# Tuning an antibody against a bacterial response regulator

The surface covered by this antibody Fv was largely helical: a stretch near each end of a bacterial response regulator, together with the adjoining loops. It mixed leucines and phenylalanines with polar and charged side chains.

Target sequence: MAMPLLVSVVDDDESVRESLPDLLKEFGFAVQAFSSAKEFLASGDVDSTRCLILDIAMPGMSGPDLQRELVQRGQPIPIIFITAHGDVTDRPRLIRLGAVECLFKPFSEAALLKALNAALLGR

Starting Fv: VH: EVQLVQSGAEVKKPGESLKISCKGSGYTDIVLIIGWVRQMPGKGLEWMGIIDLGDSKTRYSPSFQGQVTISADKSITTAYLQWSSLKASDTAMYYCARFFGGLSDDDYGLWGQGTLVTVSS VL: DIVMTQTPLSSPVTLGQPASISCRSSQSLGSPLFGDPLSWLQQRPGQPPRLLIYEVSTRASGVPDRFSGSGAGTDFTLKISRVEAEDVGVYYCMQNSVKSITFGGGTKVEIK

Predicted starting complex, target first:
């Protein structure tokens, strides 16, 4: 039996960590959720993560900071950013820096699944 | 160019088995969720269940749990709907659909052409 | 399970006049993280259903701008600003969530 693909969620918002994993499991993924970028980096899950759903604005190490750290470590993981802020000028910049997609909260299940398929196909 | 193409109409007798198909083309998705929908003559739409072609996981509507079998063959991008013993009340149009997003907006909400199943003695 | 209730059951409309279809869910569809997974389908006579609107208000590709969707929470509306002959058919609202898929009972739009 094939193991489900691991999607990791990094967001300091408890409500995201409670609701997003349930949806991802319904899509058929294995899921691990982390409250900070440091917690994720210290985990045993970095090398096995197939896609990273990542909040932009977090205390300490931000989402973009984590993206840079992963590149510096030679561990480029496809990243889907999520954000409460609706400024569309950030999306083009994040895509140019290598993100698969940037989703604005609230976002649809369909938009998330589309981004996940793009992230996993592009590997 | 993404399409869902269903197998042809069926005329059956009560008690016979039947397996109908829904073949996707143009799909490269890792997660591809296909749903089955029943429409009885002159009635509305009823969802029956869904299957992810990637891992063959299914989820049934409570009304259809145990009444039909949904399965898939990933190698040919095909979902199936199957009855072990048809009843006259199974006479309906059956649609497959992609309820959830794909790689482009054109992939979202695609429906097959339908398969008419007629069960009569 | 969530119940989707559509009104009216039948909407006879004079060509060129507006039509408005209501869909009410038995409980709120949305959440702070996820939008409302509410779609509208059109089924013309003898044809399979066709997606018109998804995510409450987003028109699917190729859908004319005379179709618009609105609403939030438990109350949703599909409007056709000027009904044309090709708009005859049955319209369904649908909750389209991987956790729960539910159709409304349908609204027949016809020319009087």
């Amino acid at each position: 039996m094939a193991m489900p693909l691991l999607v990791s969620v990094v967001d300091d918002d408890e409500s995201v960590r409670e609701s997003l994993p349930d949806l991802l499991k319904e899509f058929g993924f294995a899921v691990q959720a982390f409250s900070s970028a440091k917690e994720f980096l210290a985990s045993g899950d970095v090398d096995s993560t197939r896609c990273l759903i990542l909040d932009i604005a977090m205390p300490g190490m931000s989402g973009p900071d984590l993206q840079r750290e992963l590149v510096q470590r030679g561990q480029p993981i496809p990243i889907i950013f999520i954000t409460a802020h609706g400024d569309v000028t950030d999306r083009p910049r994040l895509i140019r820096l290598g993100a698969v997609e940037c989703l604005f909260k609230p976002f649809s299940e369909a938009a998330l699944l589309k981004a996940l398929n793009a992230a996993l196909l592009g590997r | 160019e993404v399409q869902l193409v269903q197998s042809g109409a069926e005329v059956k007798k009560p008690g016979e088995s039947l397996k109908i198909s829904c073949k996707g083309s143009g799909y490269t998705d890792i997660v591809l969720i296909i749903g089955w929908v029943r429409q009885m003559p002159g009635k509305g739409l009823e969802w029956m269940g869904i299957i992810d072609l990637g891992d063959s996981k299914t989820r049934y509507s409570p009304s259809f749990q145990g009444q039909v079998t949904i399965s898939a063959d990933k190698s040919i991008t095909t979902a199936y709907l199957q009855w072990s013993s048809l009843k006259a009340s199974d006479t309906a149009m059956y649609y497959c659909a992609r309820f959830f997003g794909g790689l482009s907006d054109d992939d979202y909400g695609l429906w097959g052409q339908g398969t008419l199943v007629t069960v009569s003695s | 399970d969530i119940v989707m209730t559509q009104t009216p059951l039948s909407s006879p409309v004079t060509l060129g006049q507006p039509a408005s279809i209501s869909c009410r869910s038995s409980q709120s569809l949305g959440s702070p993280l996820f939008g409302d997974p509410l779609s509208w389908l059109q089924q013309r006579p003898g044809q399979p259903p066709r997606l018109l609107i998804y995510e409450v208000s987003t028109r699917a590709s190729g859908v004319p701008d005379r179709f618009s969707g609105s609403g939030a929470g438990t109350d949703f509306t599909l409007k056709i600003s000027r009904v044309e002959a090709e708009d005859v058919g049955v319209y369904y609202c649908m909750q389209n969530s991987v956790k729960s898929i539910t159709f409304g009972g349908g609204t027949k739009v016809e020319i009087k």

The structures and binding outcomes described here all came from computation, and none was measured. Antibody residues are marked VH or VL and numbered sequentially along each chain. Each mutant was made from the best design so far, called the parent.

## L to D at VH position 103, V to R at VL position 98

VH L103 rested against target N117, A118 and L121. VL V98 touched target E26 and F27, and its backbone hydrogen-bonded to E109. The binder bearing both substitutions was predicted to engage the target far less tightly than the parent.

No reliable bound structure emerged. Placing charges in partly hydrophobic contacts was probably costly, though either substitution could have been responsible.

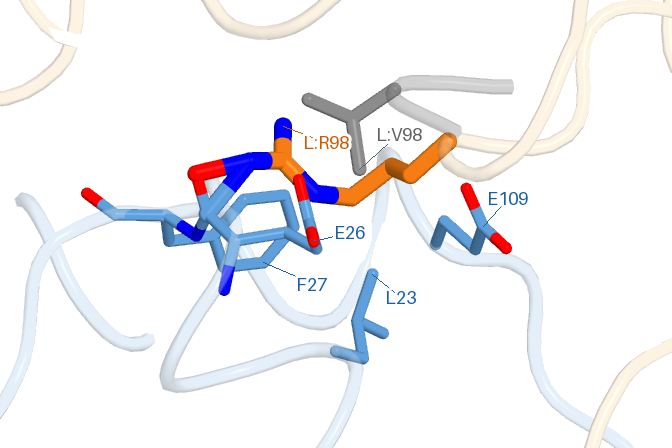
V to R at VL position 98 near target L23, E26, F27 and E109, with the old side chain gray, the new one orange and the target blue. Only one of the repeated predictions is pictured each time, with dashes for its possible hydrogen bonds; only those that persist from model to model count as bonds in the text.

## D to P at VH position 55

VH D55 only grazed target G28. Proline here seemed inconsequential for predicted binding, and the parent stayed. It made no lasting target contact, suggesting there had been little to lose.

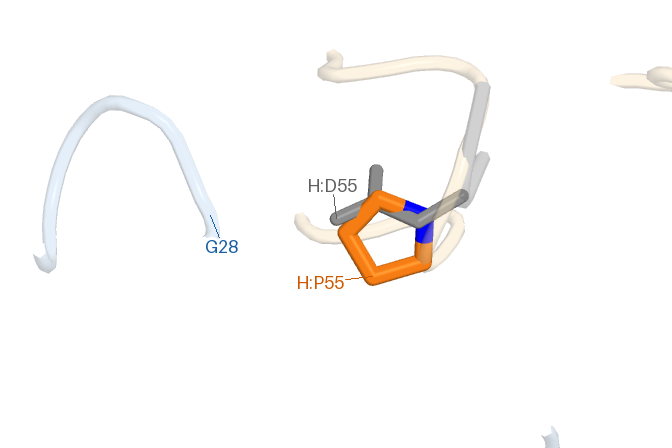
D to P at VH position 55, beside target G28.

## V to Q at VH position 31

VH V31 sat against target F29 and L113, with a backbone hydrogen bond to N117. The mutant's modelled interaction lost a great deal of strength against the parent.

It could not be placed confidently on the target. Glutamine's longer, polar side chain probably suited those hydrophobic neighbors poorly.

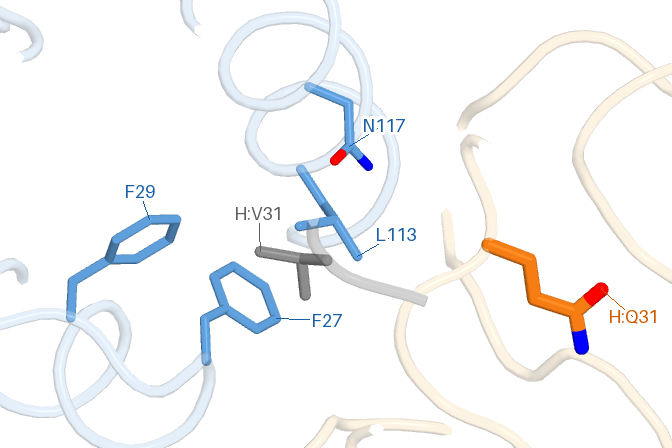
V to Q at VH position 31, overlaid on the parent's pose, with target F27, F29, L113 and N117.

## L to F at VL position 33

VL L33 nestled among target V16, L20, K105 and F107, hydrogen-bonding to F107 backbone to backbone. With phenylalanine, the predicted interface became far weaker.

The binding geometry was uncertain, but a rigid ring may have been too bulky for the space leucine filled.

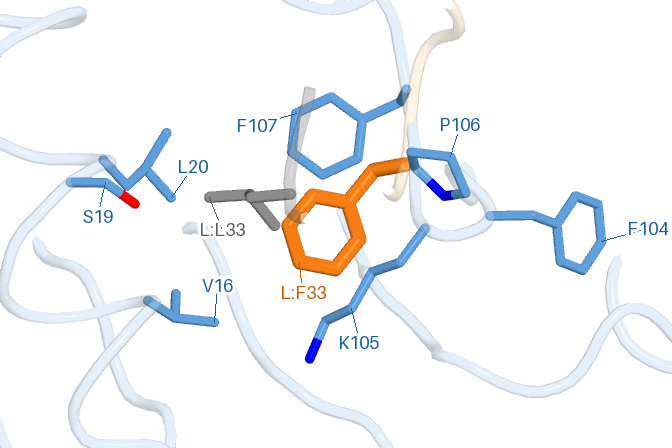
L to F at VL position 33, overlaid on the parent's pose, near target V16, L20, K105 and F107.

## P to F at VL position 32

VL P32 brushed target P106. The binder bearing phenylalanine was expected to engage the target about as tightly as the parent, which was retained.

The ring reached target S15 and V16, while VL F34 lost its contact with target S19. Gain and loss may have cancelled.

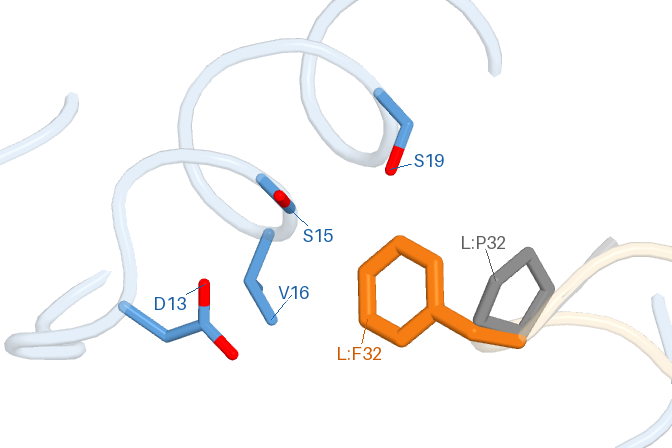
P to F at VL position 32, with target D13, S15, V16 and S19.

## D to T at VH position 29, I to R at VH position 33

VH D29 lay against target N117, and VH I33 lightly touched target F27. Together, the substitutions appeared highly unfavorable to computed binding.

No dependable pose was found. Arginine may have been too large or polar beside target F27, but its effect could not be separated from threonine's.

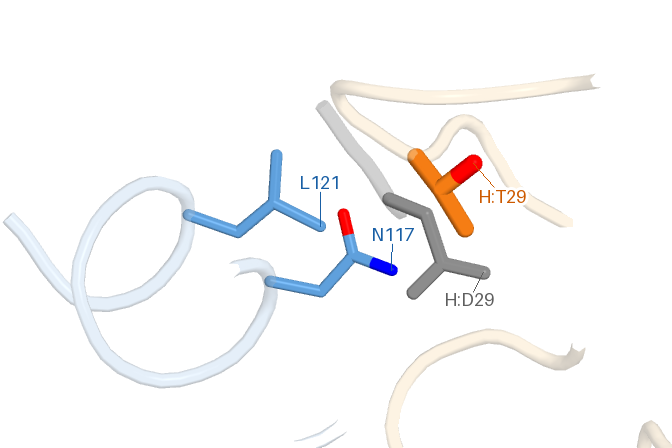
D to T at VH position 29, with target N117 and L121.

## I to V at VH position 33

This substitution trimmed one carbon from VH I33, at the edge of target F27. The mutant's predicted interaction lost much of the parent's strength.

No convincing complex formed in the model, and the faint original contact did not explain so large a loss.

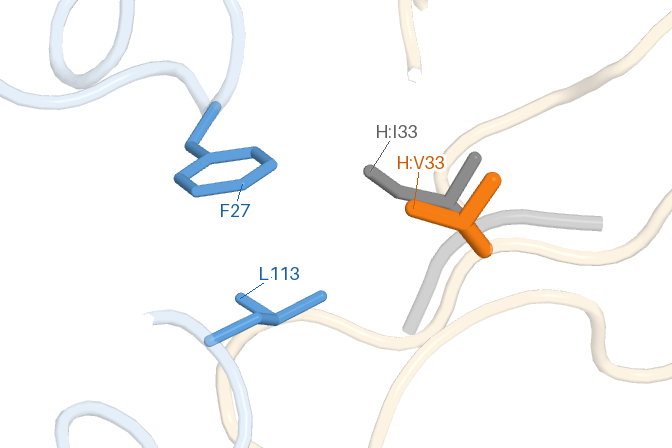
I to V at VH position 33, with target F27 and L113.

## I to M at VH position 33, K to H at VL position 99

VH I33 skimmed target F27, while VL K99 leaned on target D22. Under these substitutions, the modelled interface became far weaker.

The pose was unresolved and neither change was isolated. Still, every mutant replacing VH I33 had fared badly, hinting that isoleucine's shape mattered.

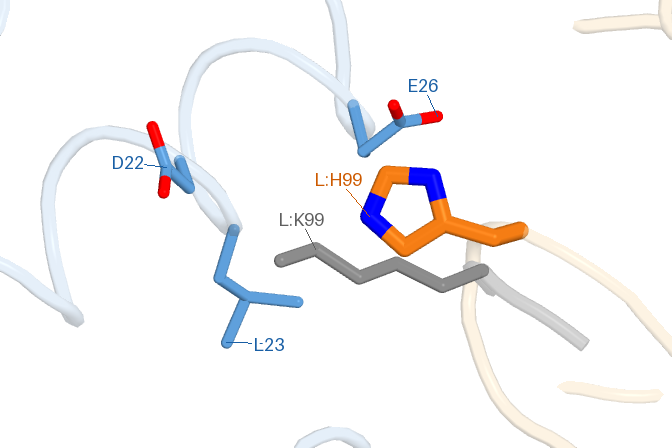
K to H at VL position 99, overlaid on the parent's pose, with target D22, L23 and E26.

## R to K at VH position 98, P to A at VL position 32

VH R98 and VL P32 made glancing contacts with target N117 and P106, respectively. The double mutant was predicted to bind about as tightly as the parent and was not kept.

Lysine had no steady target contact, and alanine still brushed target P106. Both positions seemed peripheral.

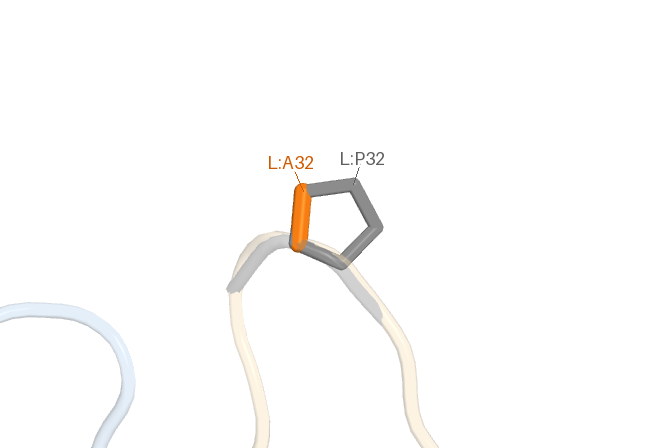
P to A at VL position 32, with no target residue close enough to show.

## P to E at VL position 32, K to F at VL position 99

VL P32 just reached target P106, and VL K99 contacted target D22. This pair appeared favorable to predicted binding, and the mutant became the parent.

VL F99 spread across target D22, L23 and E26, whereas VL E32 only grazed target P106. The ring's broader packing was a plausible cause, since even acidic side chains offer carbon surfaces, but neither substitution was tested alone.

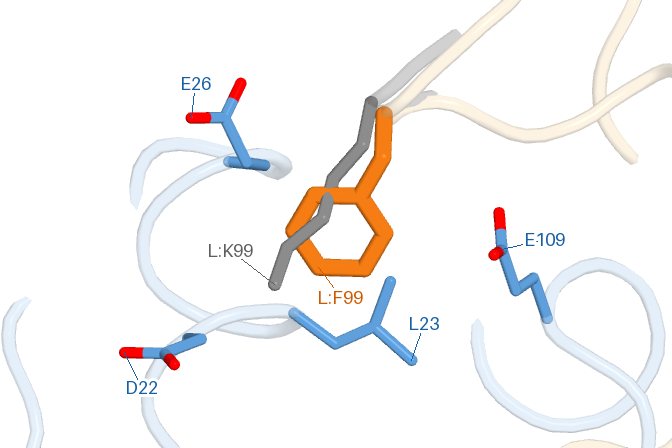
K to F at VL position 99, with target D22, L23, E26 and E109.

## L to G at VL position 33, F to M at VL position 34

VL L33 contacted target V16, L20, K105 and F107, while VL F34 covered target S19, L20, L23 and F107. The mutant's computed interaction lost strength sharply against the new parent.

No trustworthy pose emerged. Glycine removes a side chain and methionine replaces a flat ring with a flexible chain, so either could have undone this hydrophobic cluster.

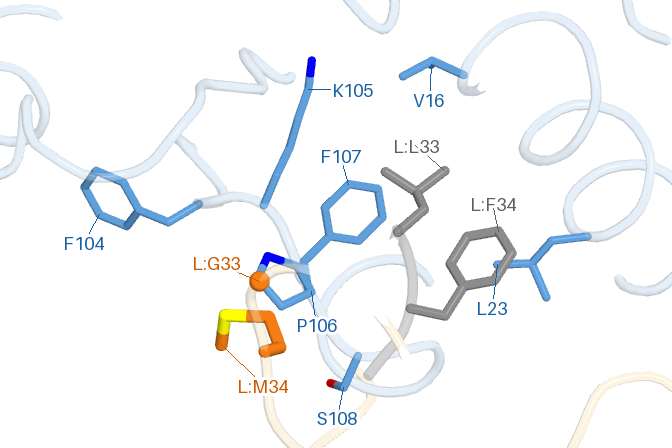
L to G at VL position 33 and F to M at VL position 34, overlaid on the parent's pose, near target V16, L23, K105 and F107.

## V to I at VH position 31

VH V31 still rested on target F29 and L113. With isoleucine, the predicted interface became stronger, and the substitution was carried forward.

VH I31 kept those contacts and the backbone hydrogen bond to target N117, and also reached target L120. Unlike glutamine, it added length while staying branched and nonpolar, which probably suited this patch.

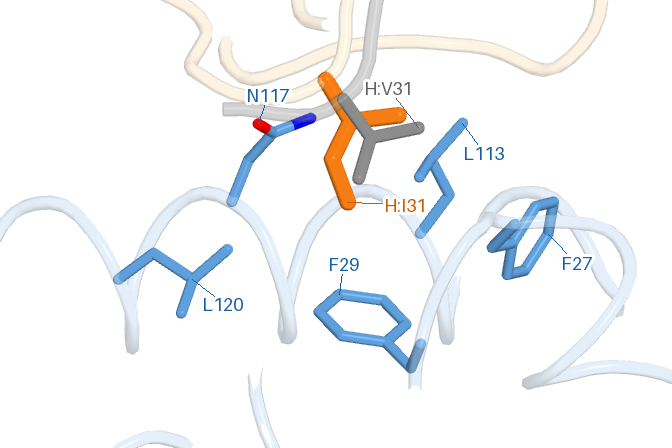
V to I at VH position 31, with target F27, F29, L113, N117 and L120.

## F to Y at VL position 99

VL F99 lay across target D22, L23 and E26. The binder bearing tyrosine was predicted to engage the target less tightly than the parent, so phenylalanine stayed.

Tyrosine touched target L23 and E26 and hydrogen-bonded to the backbone of D22 and L23. Those bonds may not have repaid the cost of stripping water from its hydroxyl.

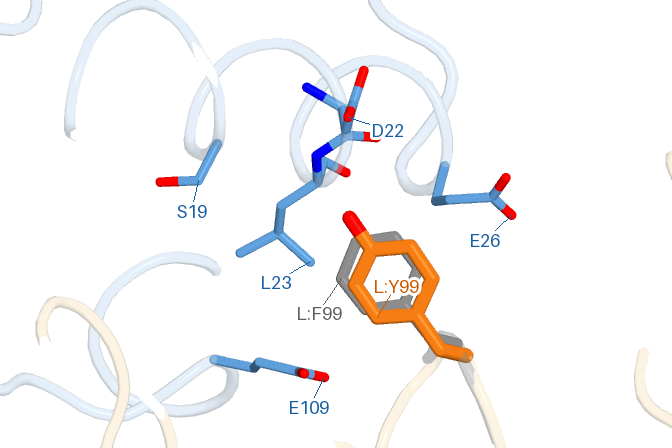
F to Y at VL position 99, with target S19, D22, L23, E26 and E109.

## T to I at VH position 58, S to H at VH position 104

Neither VH T58 nor VH S104 touched the target consistently. The pair of substitutions seemed unfavorable to modelled binding and was dropped. The new residues made no steady contacts either, leaving the loss unexplained.

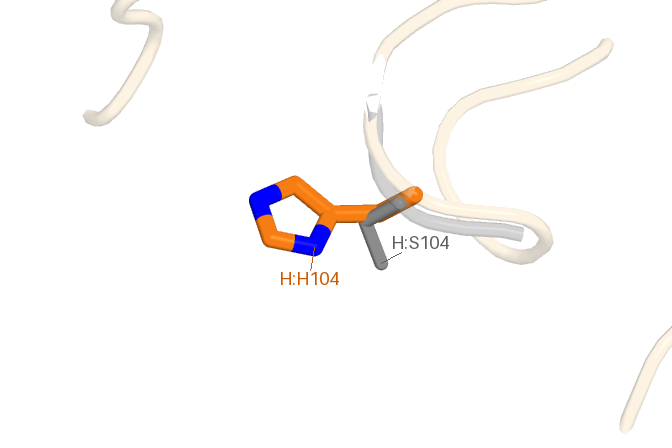
S to H at VH position 104, with no target residue close enough to show.

## The final design and what this target wants

The best design carried P to E at VL position 32, K to F at VL position 99 and V to I at VH position 31. Its predicted binding was far better than the starting Fv's, with moderate confidence in the modelled interface.

Final Fv: VH: EVQLVQSGAEVKKPGESLKISCKGSGYTDIILIIGWVRQMPGKGLEWMGIIDLGDSKTRYSPSFQGQVTISADKSITTAYLQWSSLKASDTAMYYCARFFGGLSDDDYGLWGQGTLVTVSS VL: DIVMTQTPLSSPVTLGQPASISCRSSQSLGSELFGDPLSWLQQRPGQPPRLLIYEVSTRASGVPDRFSGSGAGTDFTLKISRVEAEDVGVYYCMQNSVFSITFGGGTKVEIK

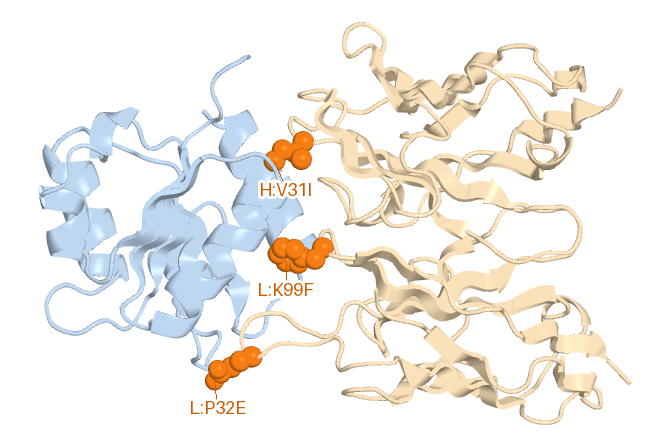
The final complex, with the target pale blue, the binder pale orange and the substituted side chains as orange spheres.

The predictions favored hydrophobic side chains of closely fitting shape. Leucine at VL 33 and phenylalanine at VL 34 covered the patch around target L20 and F107, while phenylalanine at VL 99 lay over target D22, L23 and E26. Isoleucines at VH 31 and 33 together met target F27, F29, L113 and L120. Leucine at VH 103 and valine at VL 98 added further packing.

Polar contacts accompanied this core. Backbone hydrogen bonds reached target F107, E109 and N117, and two salt bridges, neither probed by substitution, joined VH D105 to target K114 and VH R59 to target E26.

The predictions argued against putting polar or charged groups into the packed sites, resizing VL L33 or replacing VH I33. VL 32 and VH 55 appeared more forgiving. Above all, they favored extending nonpolar contact while preserving the existing fit.